# Fitting a minibinder to a Sulfuricurvum response regulator

This site on a response regulator from Sulfuricurvum sp. posed a problem of mixed chemistry. Its helices presented greasy methionine, leucine and valine side chains close to acids, lysines and a tyrosine. A binder had to cover nonpolar surface while compensating any polar groups it cut off from water.

Target sequence: MMRILIAEDEEYNQMVVQTMIELLYPEVEVLMVSNGAEALDKLKTEAFDLVLSDVDMPLMNGYELVSEVKALGLNVPMICVTAFAISGDKEKLLMHGFERYISKPIDMDDMKLILDPYLLPAGIE

Starting binder, 65 residues: MSELERKFEAEFKRLFKAEFAHVMAIGRKKFGRPISKKDERMLRRIARGNVGFDISKKKEAAARQ

Backbone model:
Amino acid sequence: MMRILIAEDEEYNQMVVQTMIELLYPEVEVLMVSNGAEALDKLKTEAFDLVLSDVDMPLMNGYELVSEVKALGLNVPMICVTAFAISGDKEKLLMHGFERYISKPIDMDDMKLILDPYLLPAGIE
Amino acid sequence: MSELERKFEAEFKRLFKAEFAHVMAIGRKKFGRPISKKDERMLRRIARGNVGFDISKKKEAAARQ
Repeated sequence: MMRILIAEDEEYNQMVVQTMIELLYPEVEVLMVSNGAEALDKLKTEAFDLVLSDVDMPLMNGYELVSEVKALGLNVPMICVTAFAISGDKEKLLMHGFERYISKPIDMDDMKLILDPYLLPAGIE
Repeated sequence: MSELERKFEAEFKRLFKAEFAHVMAIGRKKFGRPISKKDERMLRRIARGNVGFDISKKKEAAARQ
């Protein structure tokens, strides 16, 4: 069973992301945390197949989180969920170590397109 | 209920109707199965969350003037 860690501080966005993943990937286990510091603590003690992280979080933001994951030598793929403008901002996100990004407000088509390679075996659909 | 609150409630209802129709269309196209009542409830939750986020940002901006 694949496990995904989601770091998101906004209640509405937590509900949307968790619900979309449950709907699109019912066999995937979701762990939700509210900031980068909590996410890092979990990554130090538990194994995850994917991390979704907001950029704009209290205590430890998404850029700080991806930097710490990299410093620890963890090989978990990191995907950003961001409200920032797509053009121009994606180069900044990728330079910090995020593999992909998903823009807010979250479109279910975009979620499926971006996450399928990480969460579905090939040839399903 | 204040005029501002009434405005945001009307805006929520309008945006939710559009967003729910949008996510339902995606579900019909992408799921490869009929949309169940459970699926519909989850899609409604998604629509409510996306619109709620948008409206909450607008309320914050209005509070600052």

Nothing was measured at the bench: all structures and binding effects were computed predictions. Each round swapped one or two binder residues in the best design so far, called the reference, and compared the result with it.

## Round 1: glutamate in place of His22, alanine in place of Leu43

The model judged this pair far less likely to bind, and both swaps were dropped. Leu43, in the binder's second helix, had rested against target Leu23 and Met108, while His22, in the first, had grazed target Asp107. The variant could not be placed reliably. Lost nonpolar contact or repulsion between acids could have been responsible.

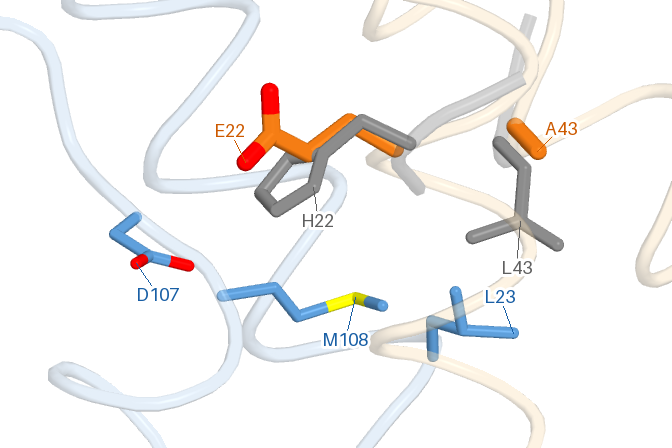
Alanine in place of Leu43 and glutamate in place of His22, overlaid on the earlier pose, with old side chains gray, new ones orange and target Leu23, Asp107 and Met108 blue. Here and below, any dashes link polar atoms that lie close in one sampled model; the text follows the consensus of the predictions, so the two can differ.

## Round 2: tryptophan in place of Gly52

Predicted binding became less likely, so glycine stayed. From the second helix, it had only brushed target Tyr12. The variant had no dependable pose; perhaps the site could not accommodate the ring.

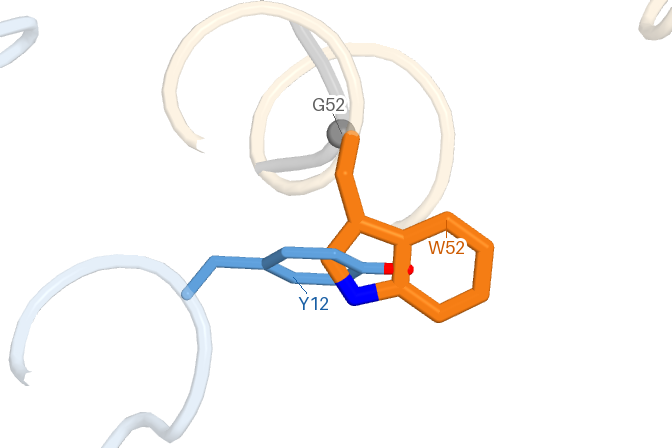
Tryptophan in place of Gly52, overlaid on the earlier pose beside target Tyr12.

## Round 3: serine in place of Arg45

This variant was less likely to bind, by the model, and was set aside. Arg45 had lain against target Met15 and Thr19, a reminder that arginine offers packing surface as well as charge. Serine was probably too short to reach them from the second helix, though its placement remained uncertain.

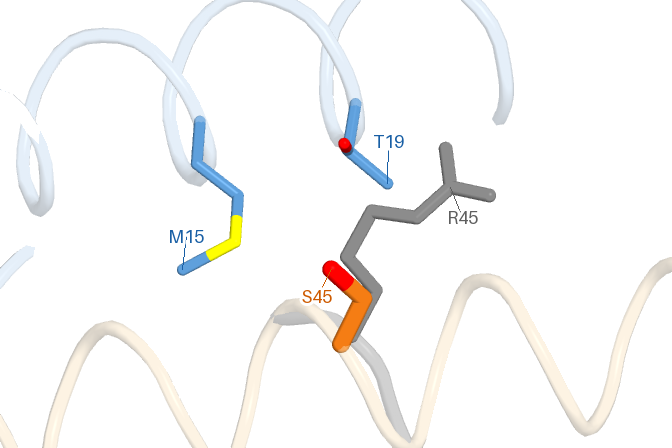
Serine in place of Arg45, with target Met15 and Thr19.

## Round 4: leucine in place of Gly52

Leucine made binding far less likely in the model and was rejected. No convincing arrangement emerged to replace glycine's light touch on target Tyr12. Since the larger tryptophan had cost less, size alone did not explain the result.

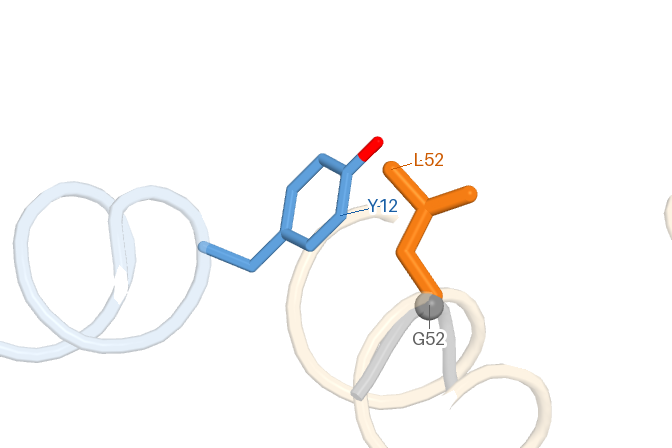
Leucine in place of Gly52, with target Tyr12.

## Round 5: alanine in place of Phe31

The model rated this design less likely to bind, and the reference stood. Phe31, in the first helix, had covered target Leu23 and Met108. A methyl group presumably left that patch exposed, although no trustworthy pose was available to show it.

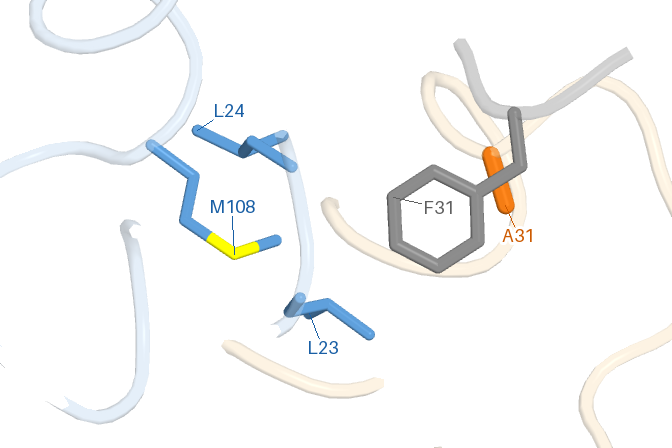
Alanine in place of Phe31, with target Leu23, Leu24 and Met108.

## Round 6: lysine in place of Met42, threonine in place of Ile46

Together these lowered the predicted likelihood of binding, and neither was kept. Along the second helix, Met42 had met target Thr19, Glu22 and Leu23, and Ile46 had met target Thr19 and Met20. The new complex was poorly defined. Added polarity may have spoiled the packing at either position.

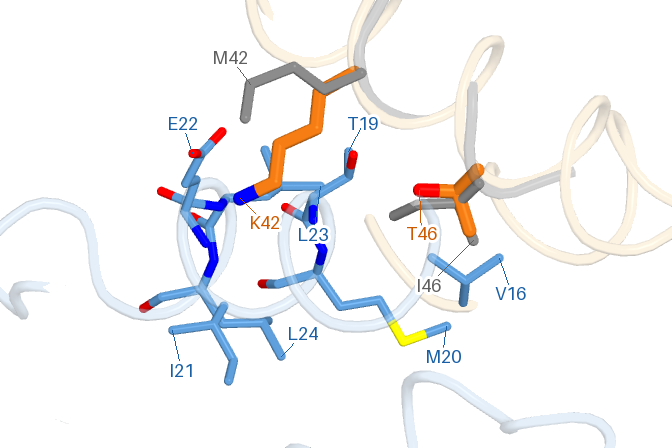
Lysine in place of Met42 and threonine in place of Ile46, overlaid on the earlier pose near target Thr19, Met20, Glu22 and Leu23.

## Round 7: leucine in place of Phe31, phenylalanine in place of Leu43

By the model, binding was about as likely as before, so the starting design remained the reference. Leu31 held target Leu23 but lost Met108, while Phe43 touched both, as Leu43 had. The patch seemed to tolerate either arrangement of sizeable nonpolar groups.

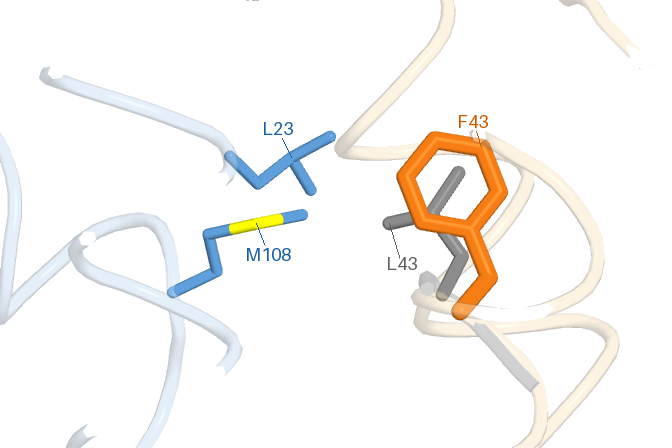
Phenylalanine in place of Leu43, with target Leu23 and Met108.

## Round 8: tryptophan in place of Phe53

This design was more likely to bind, by the model, and became the reference. Phe53, in the second helix, had contacted target Glu10, Tyr12 and Asn13. Tryptophan retained these and reached target Lys104 and Pro105, suggesting that its broader ring bridged two parts of the site. Elsewhere, binder His22 gained a hydrogen bond to target Asp107.

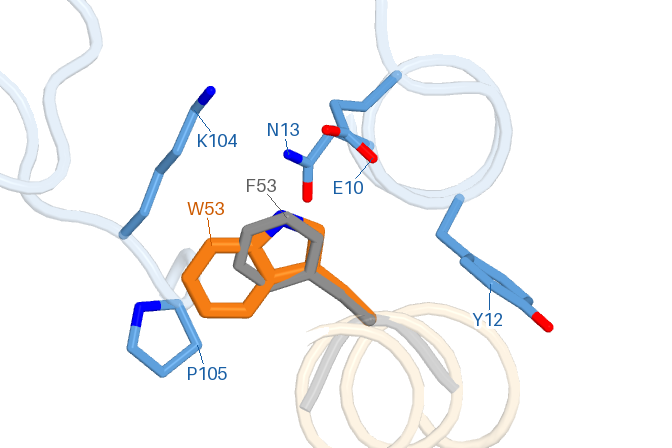
Tryptophan in place of Phe53, with target Glu10, Tyr12, Asn13, Lys104 and Pro105.

## Round 9: histidine in place of Lys30, leucine in place of Phe31

The predicted likelihood of binding rose, and both first-helix swaps were carried forward. Lys30, originally salt-bridged to target Asp109, only skimmed that residue and Lys112 in the reference. His30 hydrogen-bonded to target Asp109 and leaned on Lys112, while Leu31 kept target Leu23 but gave up Met108. A mostly neutral histidine may have suited the neighbouring positive charge, but its contribution was not isolated.

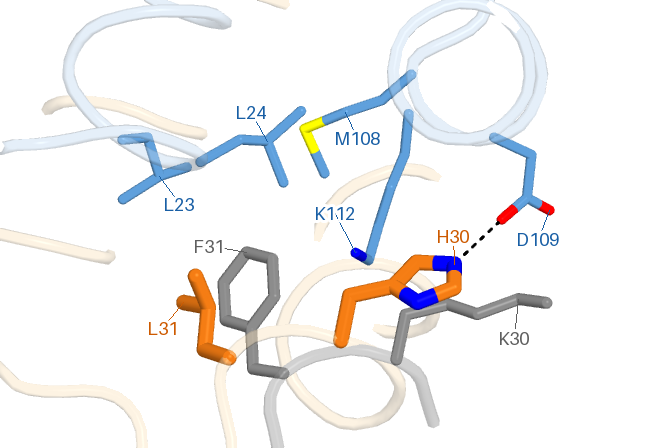
Histidine in place of Lys30 and leucine in place of Phe31, with target Leu23, Met108, Asp109 and Lys112.

## Round 10: serine in place of Ile26

Serine made binding more likely in the model and joined the reference. Ile26, in the first helix, had pressed against target Met108 and Asp109. Serine preserved the methionine contact and hydrogen-bonded to the aspartate, against which binder His30 now also packed. A hydroxyl was plausibly a better neighbour for the carboxylate than a hydrocarbon.

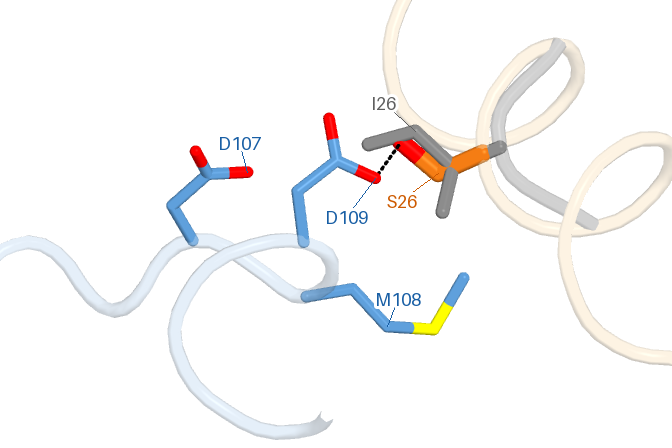
Serine in place of Ile26, with target Asp107, Met108 and Asp109.

## Round 11: arginine in place of His22, phenylalanine in place of Trp53

The model found this combination less likely to bind, and it was discarded. Arg22 turned the hydrogen bond with target Asp107 into a salt bridge. Trp53 had by now settled against target Tyr12, Asn13, Ala83, Lys104 and Pro105; phenylalanine reached only Glu10, Tyr12 and Asn13, with binder Ser56 also touching that tyrosine. The narrower coverage may have outweighed the salt bridge, though arginine could have carried its own cost.

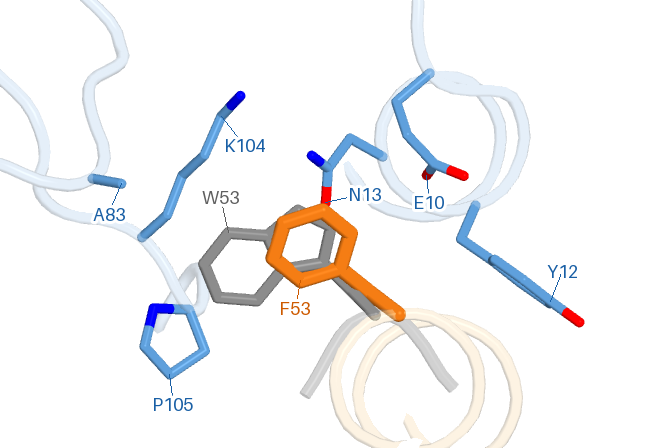
Phenylalanine in place of Trp53, with target Glu10, Tyr12, Asn13, Ala83, Lys104 and Pro105.

## Round 12: lysine in place of Trp53, isoleucine in place of Lys57

Binding was computed to be less likely, leaving the reference unchanged. Lys53 took over the salt bridge that Lys57 had made with target Glu10, but of tryptophan's partners it kept only Tyr12. Ile57 found no lasting contact. Binder Leu31 and Arg33 gained contacts with target Leu24 and Leu23, respectively, yet binder His22, Ser26 and Asn50 lost their hydrogen bonds. The disturbance apparently spread across the interface.

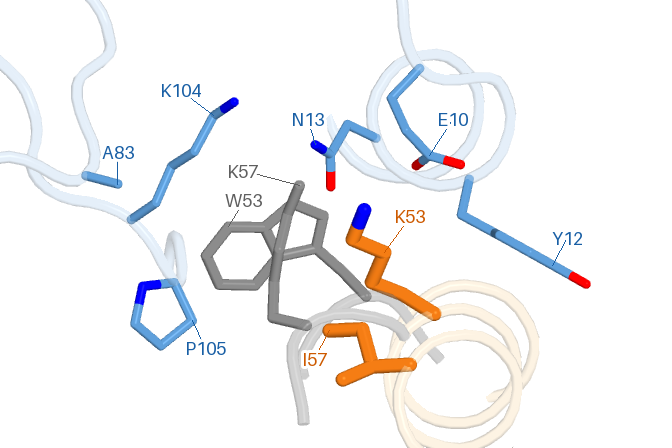
Lysine in place of Trp53 and isoleucine in place of Lys57, with target Glu10, Tyr12, Lys104 and Pro105.

## Round 13: proline in place of Asp39, serine in place of Asn50

These second-helix swaps left the design less likely to bind, by the model, and were not adopted. Pro39 touched target Leu23, as aspartate had. Asn50 had packed against target Val16 and hydrogen-bonded to the backbone of Ile106; serine lost that bond and scarcely reached the valine. Binder Ser26, His30 and Trp53 also shed contacts, although His30 picked up target Leu24. Either serine's short reach or proline's backbone constraint could have contributed.

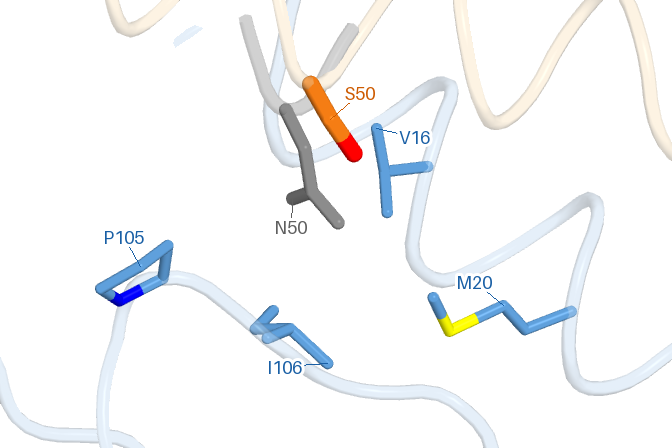
Serine in place of Asn50, with target Val16, Met20, Pro105 and Ile106.

## Round 14: arginine in place of Ile46

With arginine, the modelled design was far less likely to bind, so isoleucine remained. It had sat against target Thr19 and Met20, where a long, charged group was probably difficult to bury. The variant yielded no credible pose.

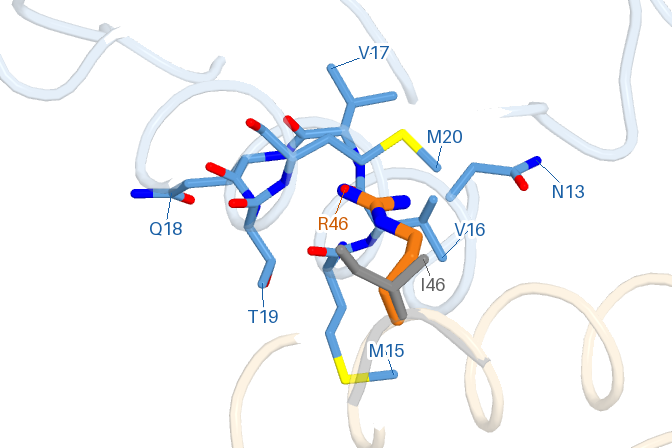
Arginine in place of Ile46, overlaid on the earlier pose near target Val16, Thr19 and Met20.

## Round 15: methionine in place of Ile46

Methionine reduced the predicted chance of binding and was not retained. It kept target Thr19 and Met20 and added Leu23 and Met108, so the contacts did not explain the decline. One possibility was that its flexible chain cost more to hold still than branched isoleucine.

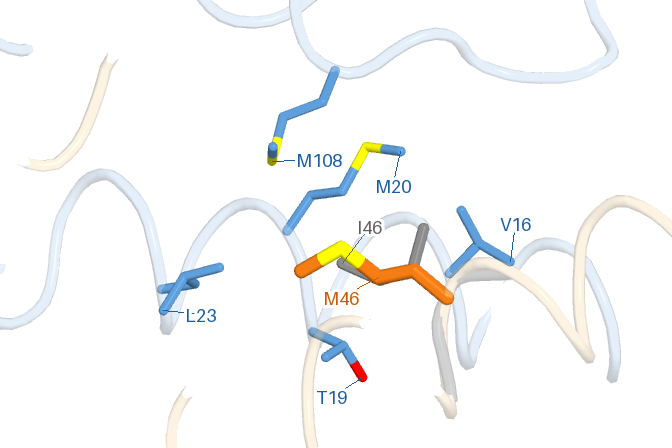
Methionine in place of Ile46, with target Thr19, Met20, Leu23 and Met108.

## Round 16: isoleucine in place of Arg33, leucine in place of Trp53

According to the model, this variant was less likely to bind, and the reference held. Arg33, in a binder loop, had grazed target Leu23, whereas isoleucine had no consistent partner. Leu53 touched target Glu10 and Tyr12 but surrendered Asn13, Ala83, Lys104 and Pro105, and binder His30 stopped packing against target Asp109. Losing the broad ring seemed the likelier cause, though neither swap was tested alone.

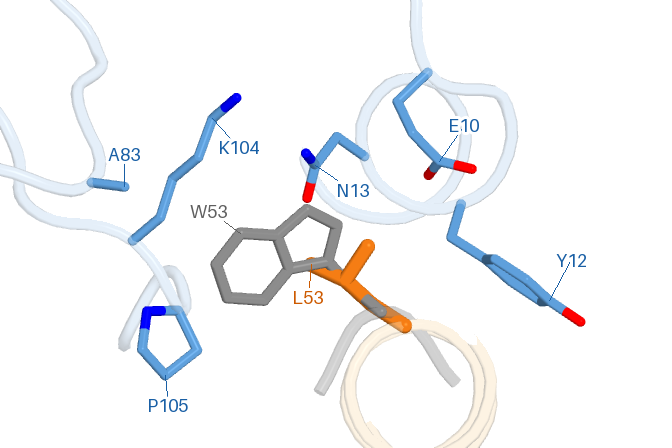
Leucine in place of Trp53, with target Glu10, Tyr12, Asn13, Ala83, Lys104 and Pro105.

## The best design and what the target wanted

The round 10 design ranked highest and was far more likely to bind than the start, by the model. It carried serine in place of Ile26, histidine in place of Lys30, leucine in place of Phe31 and tryptophan in place of Phe53.

Final binder: MSELERKFEAEFKRLFKAEFAHVMASGRKHLGRPISKKDERMLRRIARGNVGWDISKKKEAAARQ

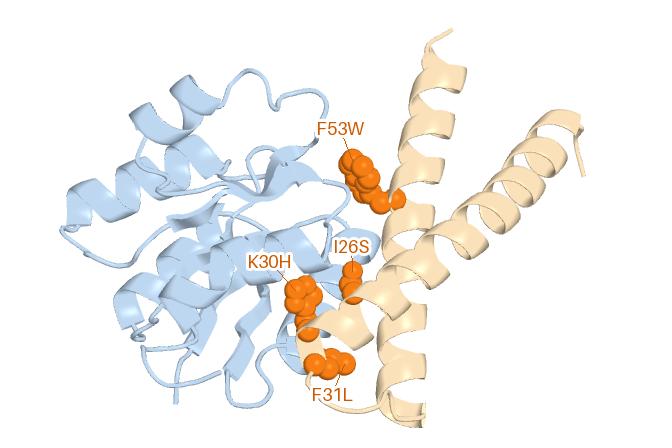
The whole final complex, with the target pale blue, the binder pale orange and side chains that differ from the start as orange spheres.

The predictions favored a nonpolar centre, with binder Leu31, Met42, Leu43 and Ile46 covering target Thr19, Met20, Leu23 and Met108, and the long binder Arg45 lying against target Met15. They also preferred a broad aromatic at binder position 53, spanning from target Tyr12 to Pro105.

Around that packing, they favored polar partners: binder His22 for target Asp107, binder Ser26 and His30 for target Asp109, binder Asn50 for the target's Ile106 backbone, and binder Lys57 for target Glu10. Of these, only Ser26 was tested alone.

The predictions argued against bulk at binder position 52, very short side chains at 31 or 45, and arginine or even methionine at 46. Paired swaps that shrank position 43 or 53 also fared poorly. A side chain that touched more of the target did not always make predicted binding more likely.